# Editing a minibinder against a betaproteobacterial CRM domain

This site on a CRM domain-containing protein from Betaproteobacteria mixes flexible, positively charged lysines and arginines with a histidine, a glutamine and several nonpolar side chains. The chemical problem is to cover such a surface while compensating its polar groups for the water they lose.

Every structure and binding outcome here was predicted by computer, and none was measured.

Target sequence: MKSLSSAERRLLKARAHALRPVVTVGNQRLSASLLKEIETSLRAHDLIKIRVTGDDRDLRQAVLGEICNRTGASPVQHIGKILVVYRENTEPPAPAPKKRAVRKQPRRAKRSFQNT

Starting minibinder, 67 residues: QFVKDLSEEQKRAYYEWLREHLIQQGYEDEDVTIEQIKNFSEDDLELYLQYFRKYLREEGLEHILNQ

Structure prediction before any mutation:
């Protein structure tokens, strides 16, 4: 996780102003599948908005922290039920077309979070 | 220019504008009440104050802030 300077955070907040949320986390619960969806979104976009339903701001803040801890993203903003996170995208752009079905490879199975 | 430098009338105008602005952006009404806005971080309040100044300038009302 990269620490953001005040100037960087301000620029990211300005960029985020017009974005729409790309992922919704229901009941303030971050499942393994939602975390994967967030990771996929961060690979596609360096700055994303995440909607977290639920009335407890402290739980939403905890979800923000868990997302950042798990994905390496930096927290940018938390207003209402909207979280903004940033992760510098260092992957090459996806090839414009998949010439063919290349490789599809989940590296490893992830364990369910309900097992604790 | 910081929010702390605004008069109480100026703060009221700014907070009311900001609330409506955020609701238009899709925030839920109960999540962006005036009391909640007063508790936003200084960085957020300063950012949105710049947007408020831009709005006032476009409406010919920048004199409200006298900045």
């Amino acid at each position: 996780m990269k620490s953001l300077s005040s100037a960087e955070r301000r620029l990211l907040k300005a960029r985020a102003h017009a974005l729409r949320p790309v992922v919704t986390v229901g009941n303030q619960r971050l499942s393994a599948s939602l975390l994967k969806e967030i990771e996929t979104s961060l690979r596609a976009h360096d700055l994303i908005k995440i909607r977290v339903t639920g009335d407890d701001r402290d739980l939403r803040q905890a979800v923000l922290g868990e997302i950042c801890n798990r994905t390496g993203a930096s927290p940018v903003q938390h207003i209402g039920k909207i979280l903004v996170v940033y992760r510098e995208n260092t992957e090459p752009p996806a090839p414009a077309p998949k010439k063919r079905a290349v490789r599809k490879q989940p590296r490893r199975a992830k364990r369910s979070f309900q097992n604790t | 220019q910081f929010v702390k430098d605004l008069s109480e009338e100026q703060k009221r105008a700014y907070y009311e504008w900001l609330r409506e602005h955020l609701i238009q952006q899709g925030y839920e009404d109960e999540d962006v009440t005036i009391e909640q806005i007063k508790n936003f971080s200084e960085d957020d309040l300063e950012l949105y104050l710049q947007y408020f100044r831009k709005y006032l300038r476009e409406e010919g009302l920048e004199h409200i802030l006298n900045q």

## Variant 1: Y27W

The edit enlarged Tyr27 in a binder loop. Its contacts were unknown, since the starting design could not be placed reliably on the target. Predicted binding stayed about the same. The variant had no dependable placement either, so the starting design was retained.

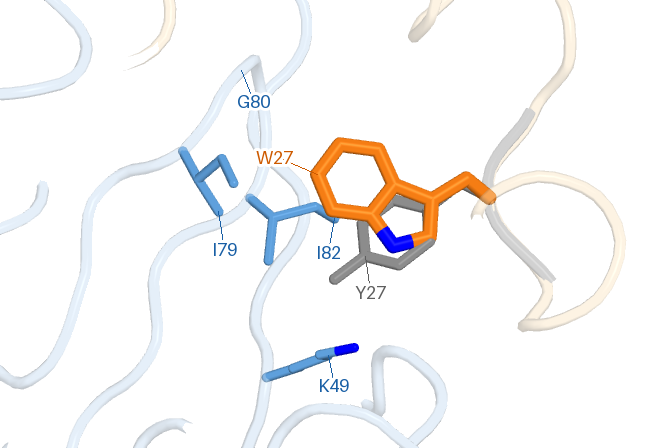
Y27W, with the old side chain gray, the new one orange, and target Lys49, Ile79, Gly80 and Ile82 blue. Here and below, any dashes link polar atoms that lie close in one sampled model; the text counts only contacts that most of the models share.

## Variant 2: E28D

The neighbouring Glu28, also without assignable contacts, was shortened by one methylene. The modelled interface improved, making this the best design so far. The binder now had a defined position, with Asp28 forming salt bridges to target Arg51 and Lys81. Since the charge was unchanged, the shorter side chain probably positioned the carboxylate better or suited the loop's shape.

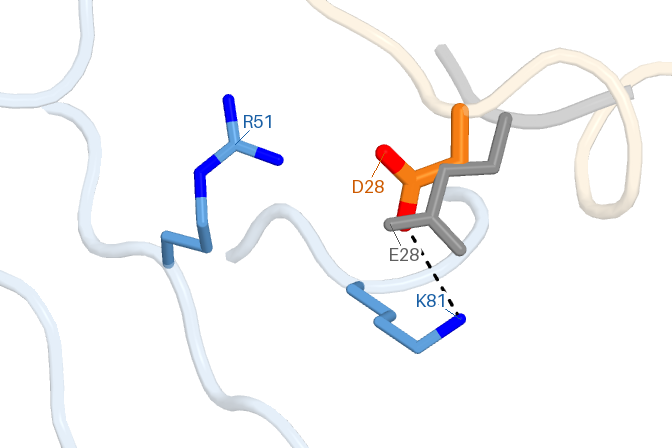
E28D beside target Arg51 and Lys81.

## Variant 3: Q25S, Y27D, D44Y

Binder Gln25 had grazed target residues His17 to Arg20, and Tyr27 had rested on target Ile79 and Ile82. Asp44, in the binder's third helix, had formed a salt bridge with target Lys13 and a hydrogen bond to Gln77. The variant was a far poorer predicted binder and had no reliable placement. Lost nonpolar packing and lost charge pairing were both plausible causes, but could not be separated.

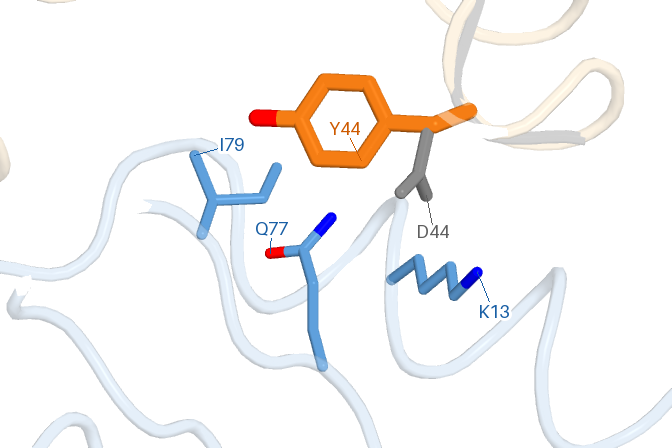
D44Y with target Lys13, Gln77 and Ile79.

## Variant 4: D28S

Serine replaced the binder aspartate that bridged target Arg51 and Lys81. The edit was expected to hurt badly, and the complex became uncertain. A small polar group was apparently not enough without the negative charge.

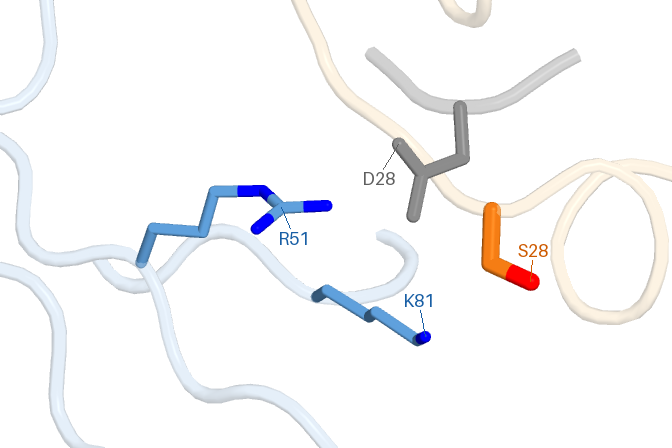
D28S near target Arg51 and Lys81.

## Variant 5: D44K

This edit reversed the charge of binder Asp44, the partner of target Lys13 and Gln77. The modelled interface deteriorated sharply, leaving no trustworthy arrangement. Lysine probably turned an attraction to Lys13 into repulsion, and its charged side chain cannot accept a hydrogen bond.

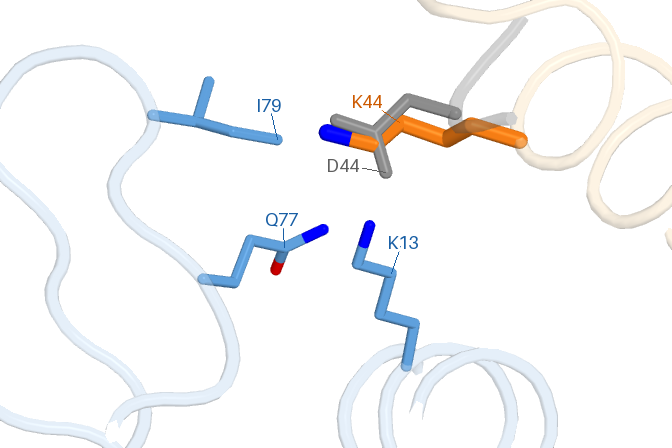
D44K alongside target Lys13, Gln77 and Ile79.

## Variant 6: Q25Y

Gln25, in the binder's first helix, had only brushed target His17, Ala18, Leu19 and Arg20. Tyrosine gave a better predicted binder, which became the best design so far. Tyr25 lay against target His17 and Ala18, suggesting that a broad, rigid ring covered this patch better than a flexible amide.

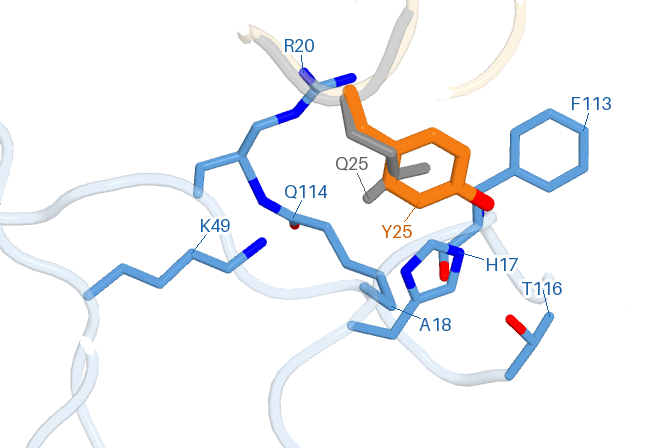
Q25Y with target residues including His17, Ala18, Arg20 and Lys49.

## Variant 7: D28R

Binder Asp28, still paired with target Arg51 and Lys81, became arginine. This was expected to hurt. Arg28 put a positive charge near target Arg51, and binder Asp31 lost its packing against target Gly80. Repulsion in place of salt bridges was the likely cost, although the contacts did not explain why serine had suffered a larger setback.

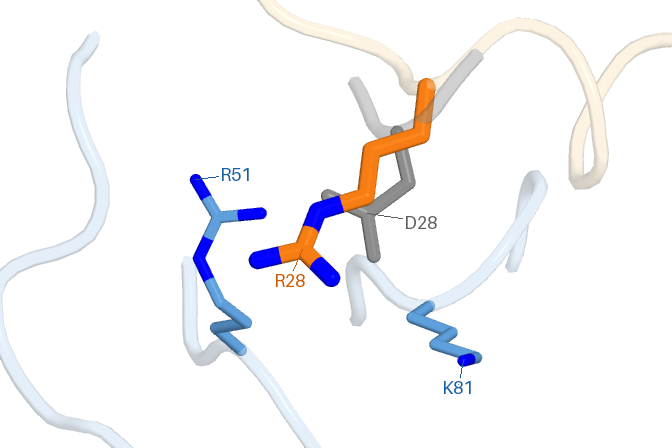
D28R next to target Arg51 and Lys81.

## Variant 8: D31S

Asp31, in the same binder loop, had sat against target Gly80 and held Lys81 through both a salt bridge and a hydrogen bond to its backbone. With serine, the modelled interface deteriorated. Ser31 kept only the Gly80 contact, and binder Asp28 lost its bridge to target Arg51. Asp31 may therefore have helped position the whole loop.

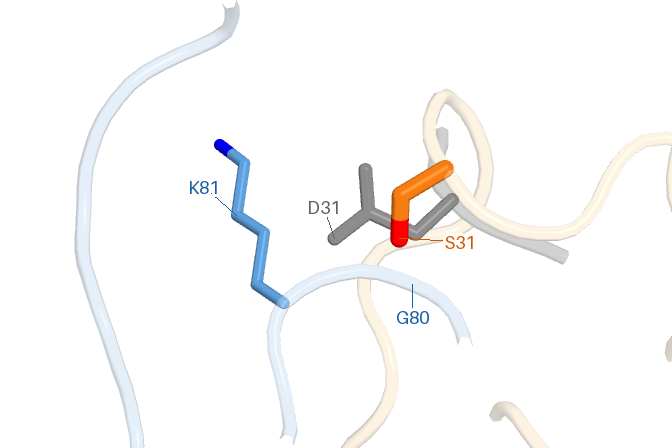
D31S beside target Gly80 and Lys81.

## Variant 9: D28L, D31T, D44G

Three binder carboxylates were removed together. Asp28 had engaged target Arg51 and Lys81, Asp31 target Gly80 and Lys81, and Asp44 target Lys13 and Gln77. The result was a much poorer predicted binder that could not be placed with confidence. This agreed with the single edits at these positions, and glycine may also have loosened the third helix.

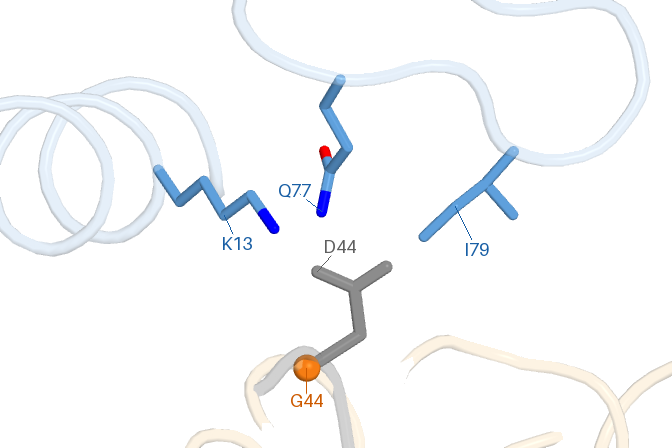
D44G with target Lys13, Gln77 and Ile79.

## Variant 10: Y25N

Asparagine replaced the binder ring covering target His17 and Ala18. The edit was expected to hurt. Asn25 made only glancing contact with those residues and target Lys49. Like glutamine, it probably offered too little packing surface.

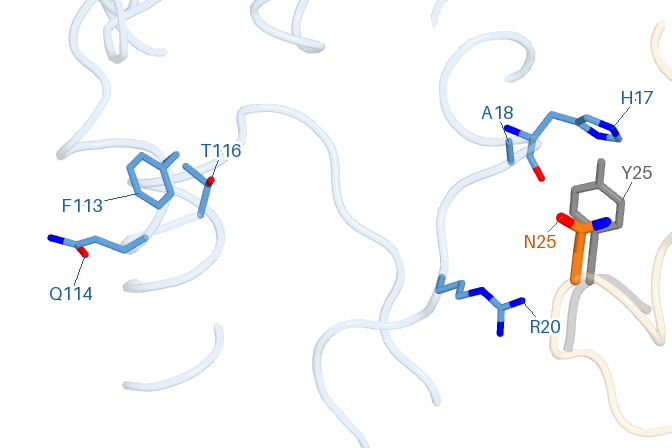
Y25N among target residues including His17, Ala18 and Arg20.

## Variant 11: D28Y

Tyrosine was tried in place of binder Asp28, the partner of target Arg51 and Lys81. The modelled interface deteriorated severely, and no clear binding geometry emerged. A bulky neutral ring presumably could not stand in for a compact anion.

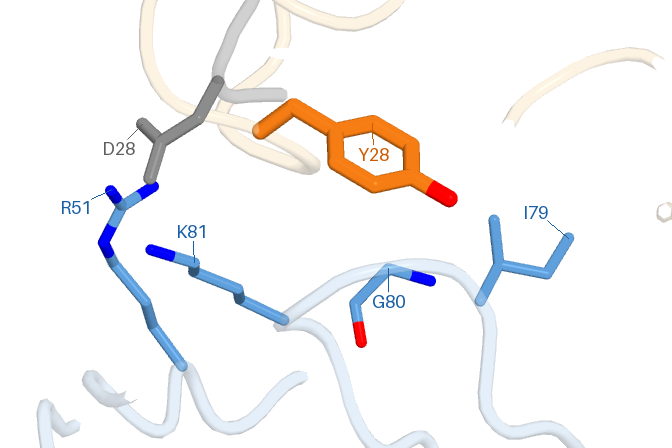
D28Y with target Arg51, Ile79, Gly80 and Lys81.

## Variant 12: S41E, L49F, Q50E

Binder Ser41, in a loop, had skimmed target Lys13, while Leu49 and Gln50 in the third helix had no lasting target contacts. This variant was a far better predicted binder, and all three edits entered the best design so far.

Glu41 formed a salt bridge with target Lys13 and Glu50 with target Arg10, while Phe49 remained unengaged. Binder Asp44 gained packing against target Gln77, and binder Tyr48 a hydrogen bond to it. Meanwhile, binder His21 stopped packing against target His17, and the backbone of binder Gly26 lost a hydrogen bond to target Arg51. The new charge pairs were the likeliest explanation, though no edit was tested alone.

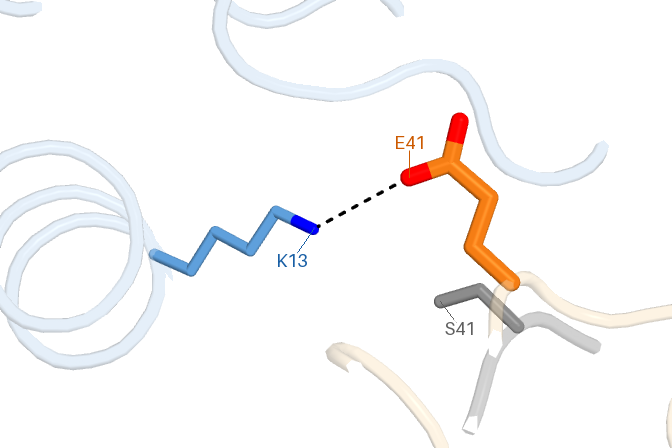
S41E beside target Lys13.

## Variant 13: G26A

This edit added a methyl group to binder Gly26, which had lightly touched target Arg20 and Arg51. It was expected to hurt greatly, and the binder's placement became unreliable. Such faint contacts did not explain the loss. The loop may have needed backbone angles or tight clearance that glycine allows.

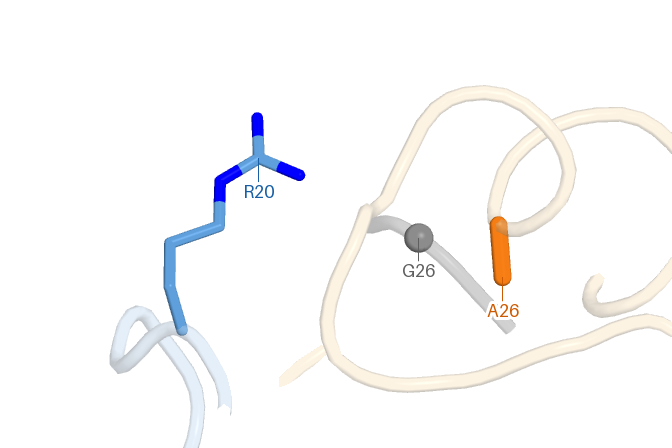
G26A near target Arg20.

## Variant 14: Y27F, L47K, E50N

Binder Tyr27 had covered target Ile79 and Ile82, Leu47 had leaned on target Lys13 and Ala14, and Glu50 had paired with target Arg10. A far poorer predicted binder resulted, with no settled position. Lysine beside target Lys13 and the lost salt bridge were reasonable suspects, but the missing hydroxyl could not be ruled out.

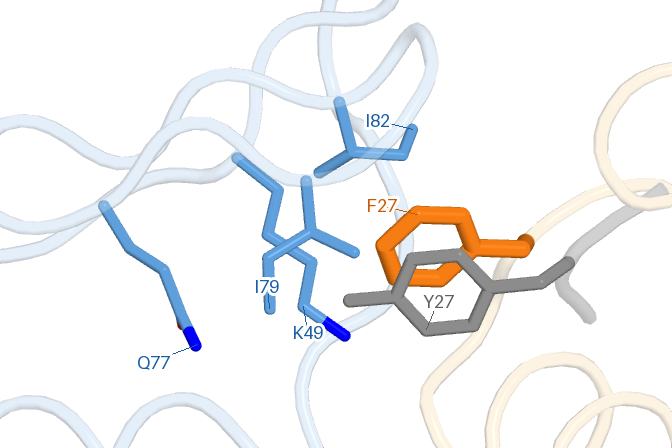
Y27F with target Lys49, Gln77, Ile79 and Ile82.

## Variant 15: E16K, Q36K, Y48F

Binder Glu16 and Gln36 had made no persistent target contacts, whereas Tyr48 had packed against target His17 and Ile79 and hydrogen-bonded to Gln77. The modelled interface improved, and this became the best design so far.

Phe48 kept the packing without the hydrogen bond, and neither new lysine engaged the target steadily. Binder Asp31 traded packing against target Lys81 for a hydrogen bond to its backbone, and binder Glu30 came near the like-charged target Asp55. The hydroxyl seemed dispensable, but the gain could not be assigned to one edit.

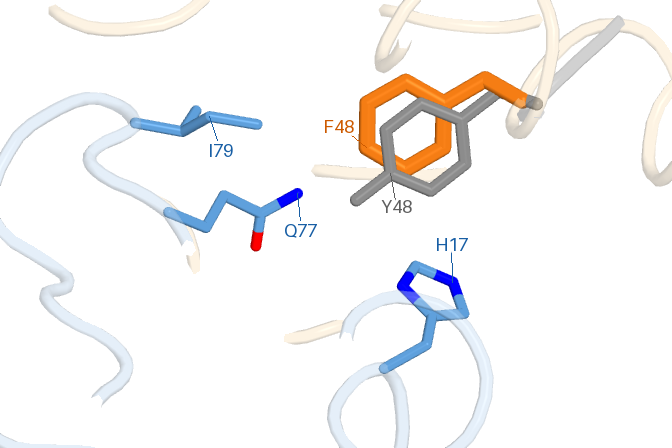
Y48F alongside target His17, Gln77 and Ile79.

## Variant 16: D28Y, D31S, E50Y

Binder Asp28 had bridged target Arg51 and Lys81, Asp31 had held target Gly80 and Lys81, and Glu50 had paired with target Arg10. Together, the edits were expected to hurt heavily. Tyr28 lay against target Ile79 and Gly80 and hydrogen-bonded to the Gly80 backbone, while binder Tyr27 gained a backbone hydrogen bond with target Lys81. However, Ser31 and Tyr50 found no steady partners, and binder Tyr25 lost its packing. The new contacts apparently could not repay these losses.

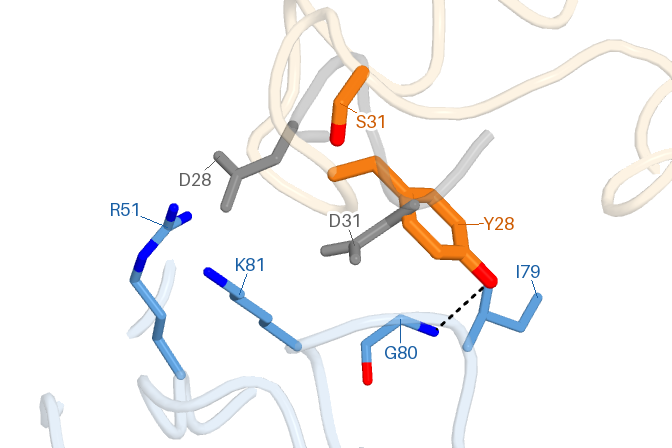
D28Y and D31S with target Arg51, Ile79, Gly80 and Lys81.

## Variant 17: D28Y

Tyrosine alone replaced binder Asp28 again, now in the updated design, where it still bridged target Arg51 and Lys81. The modelled interface deteriorated greatly. Tyr28 packed against target Gly80 and hydrogen-bonded to its backbone. Target Lys81 gained a backbone hydrogen bond with binder Tyr27 and swapped a salt bridge with binder Glu30 for one with Asp29. Glu30 also moved away from target Asp55, and binder Asp31 left target Gly80. This reshuffling seemingly could not replace the aspartate's bridges.

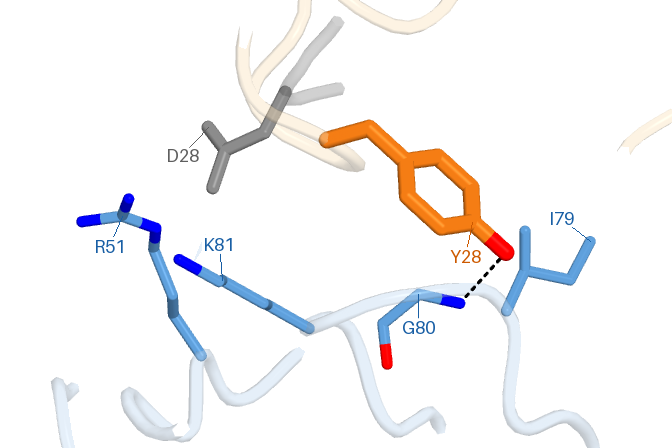
D28Y beside target Arg51, Ile79, Gly80 and Lys81.

## What this target wants from a binder

The best design overall was variant 15, a far better predicted binder than the start, with a confidently modelled interface. It carried E16K, Q25Y, E28D, Q36K, S41E, Y48F, L49F and Q50E.

Final sequence: QFVKDLSEEQKRAYYKWLREHLIQYGYDDEDVTIEKIKNFEEDDLELFFEYFRKYLREEGLEHILNQ

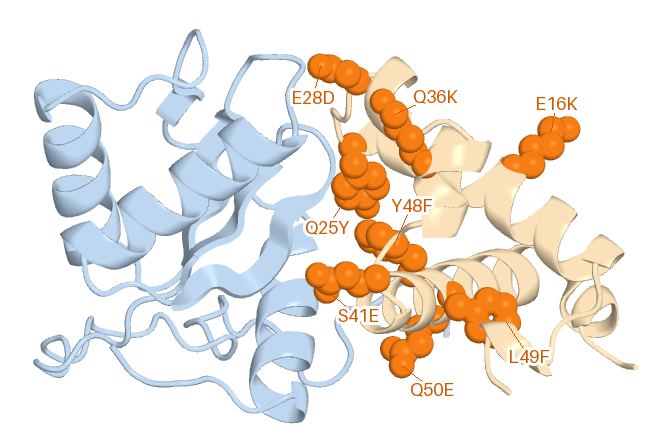
The final complex, with the target pale blue, the binder pale orange and side chains that differ from the start as orange spheres.

The predictions favored carboxylates facing two basic patches. At target Arg51 and Lys81, binder position 28 did best as aspartate, supported by Asp31 on Lys81. At the target helix, binder Glu41 and Asp44 paired with Lys13, and Glu50 with Arg10. Single edits supported the three aspartates, while the glutamates were tested only in combinations.

The predictions also favored aromatic and nonpolar cover, most directly binder Tyr25 on target His17 and Ala18. In the final model, binder Tyr27, Phe40 and Phe48 gathered around target Ile79, Phe48 and Tyr51 met target His17, and Leu47 lay on target Lys13 and Ala14.

The changes to avoid, by these predictions, were removing or reversing the charges at binder positions 28, 31 and 44, lengthening Asp28 to glutamate, exchanging the ring at 25 for an amide, and giving Gly26 even a methyl group.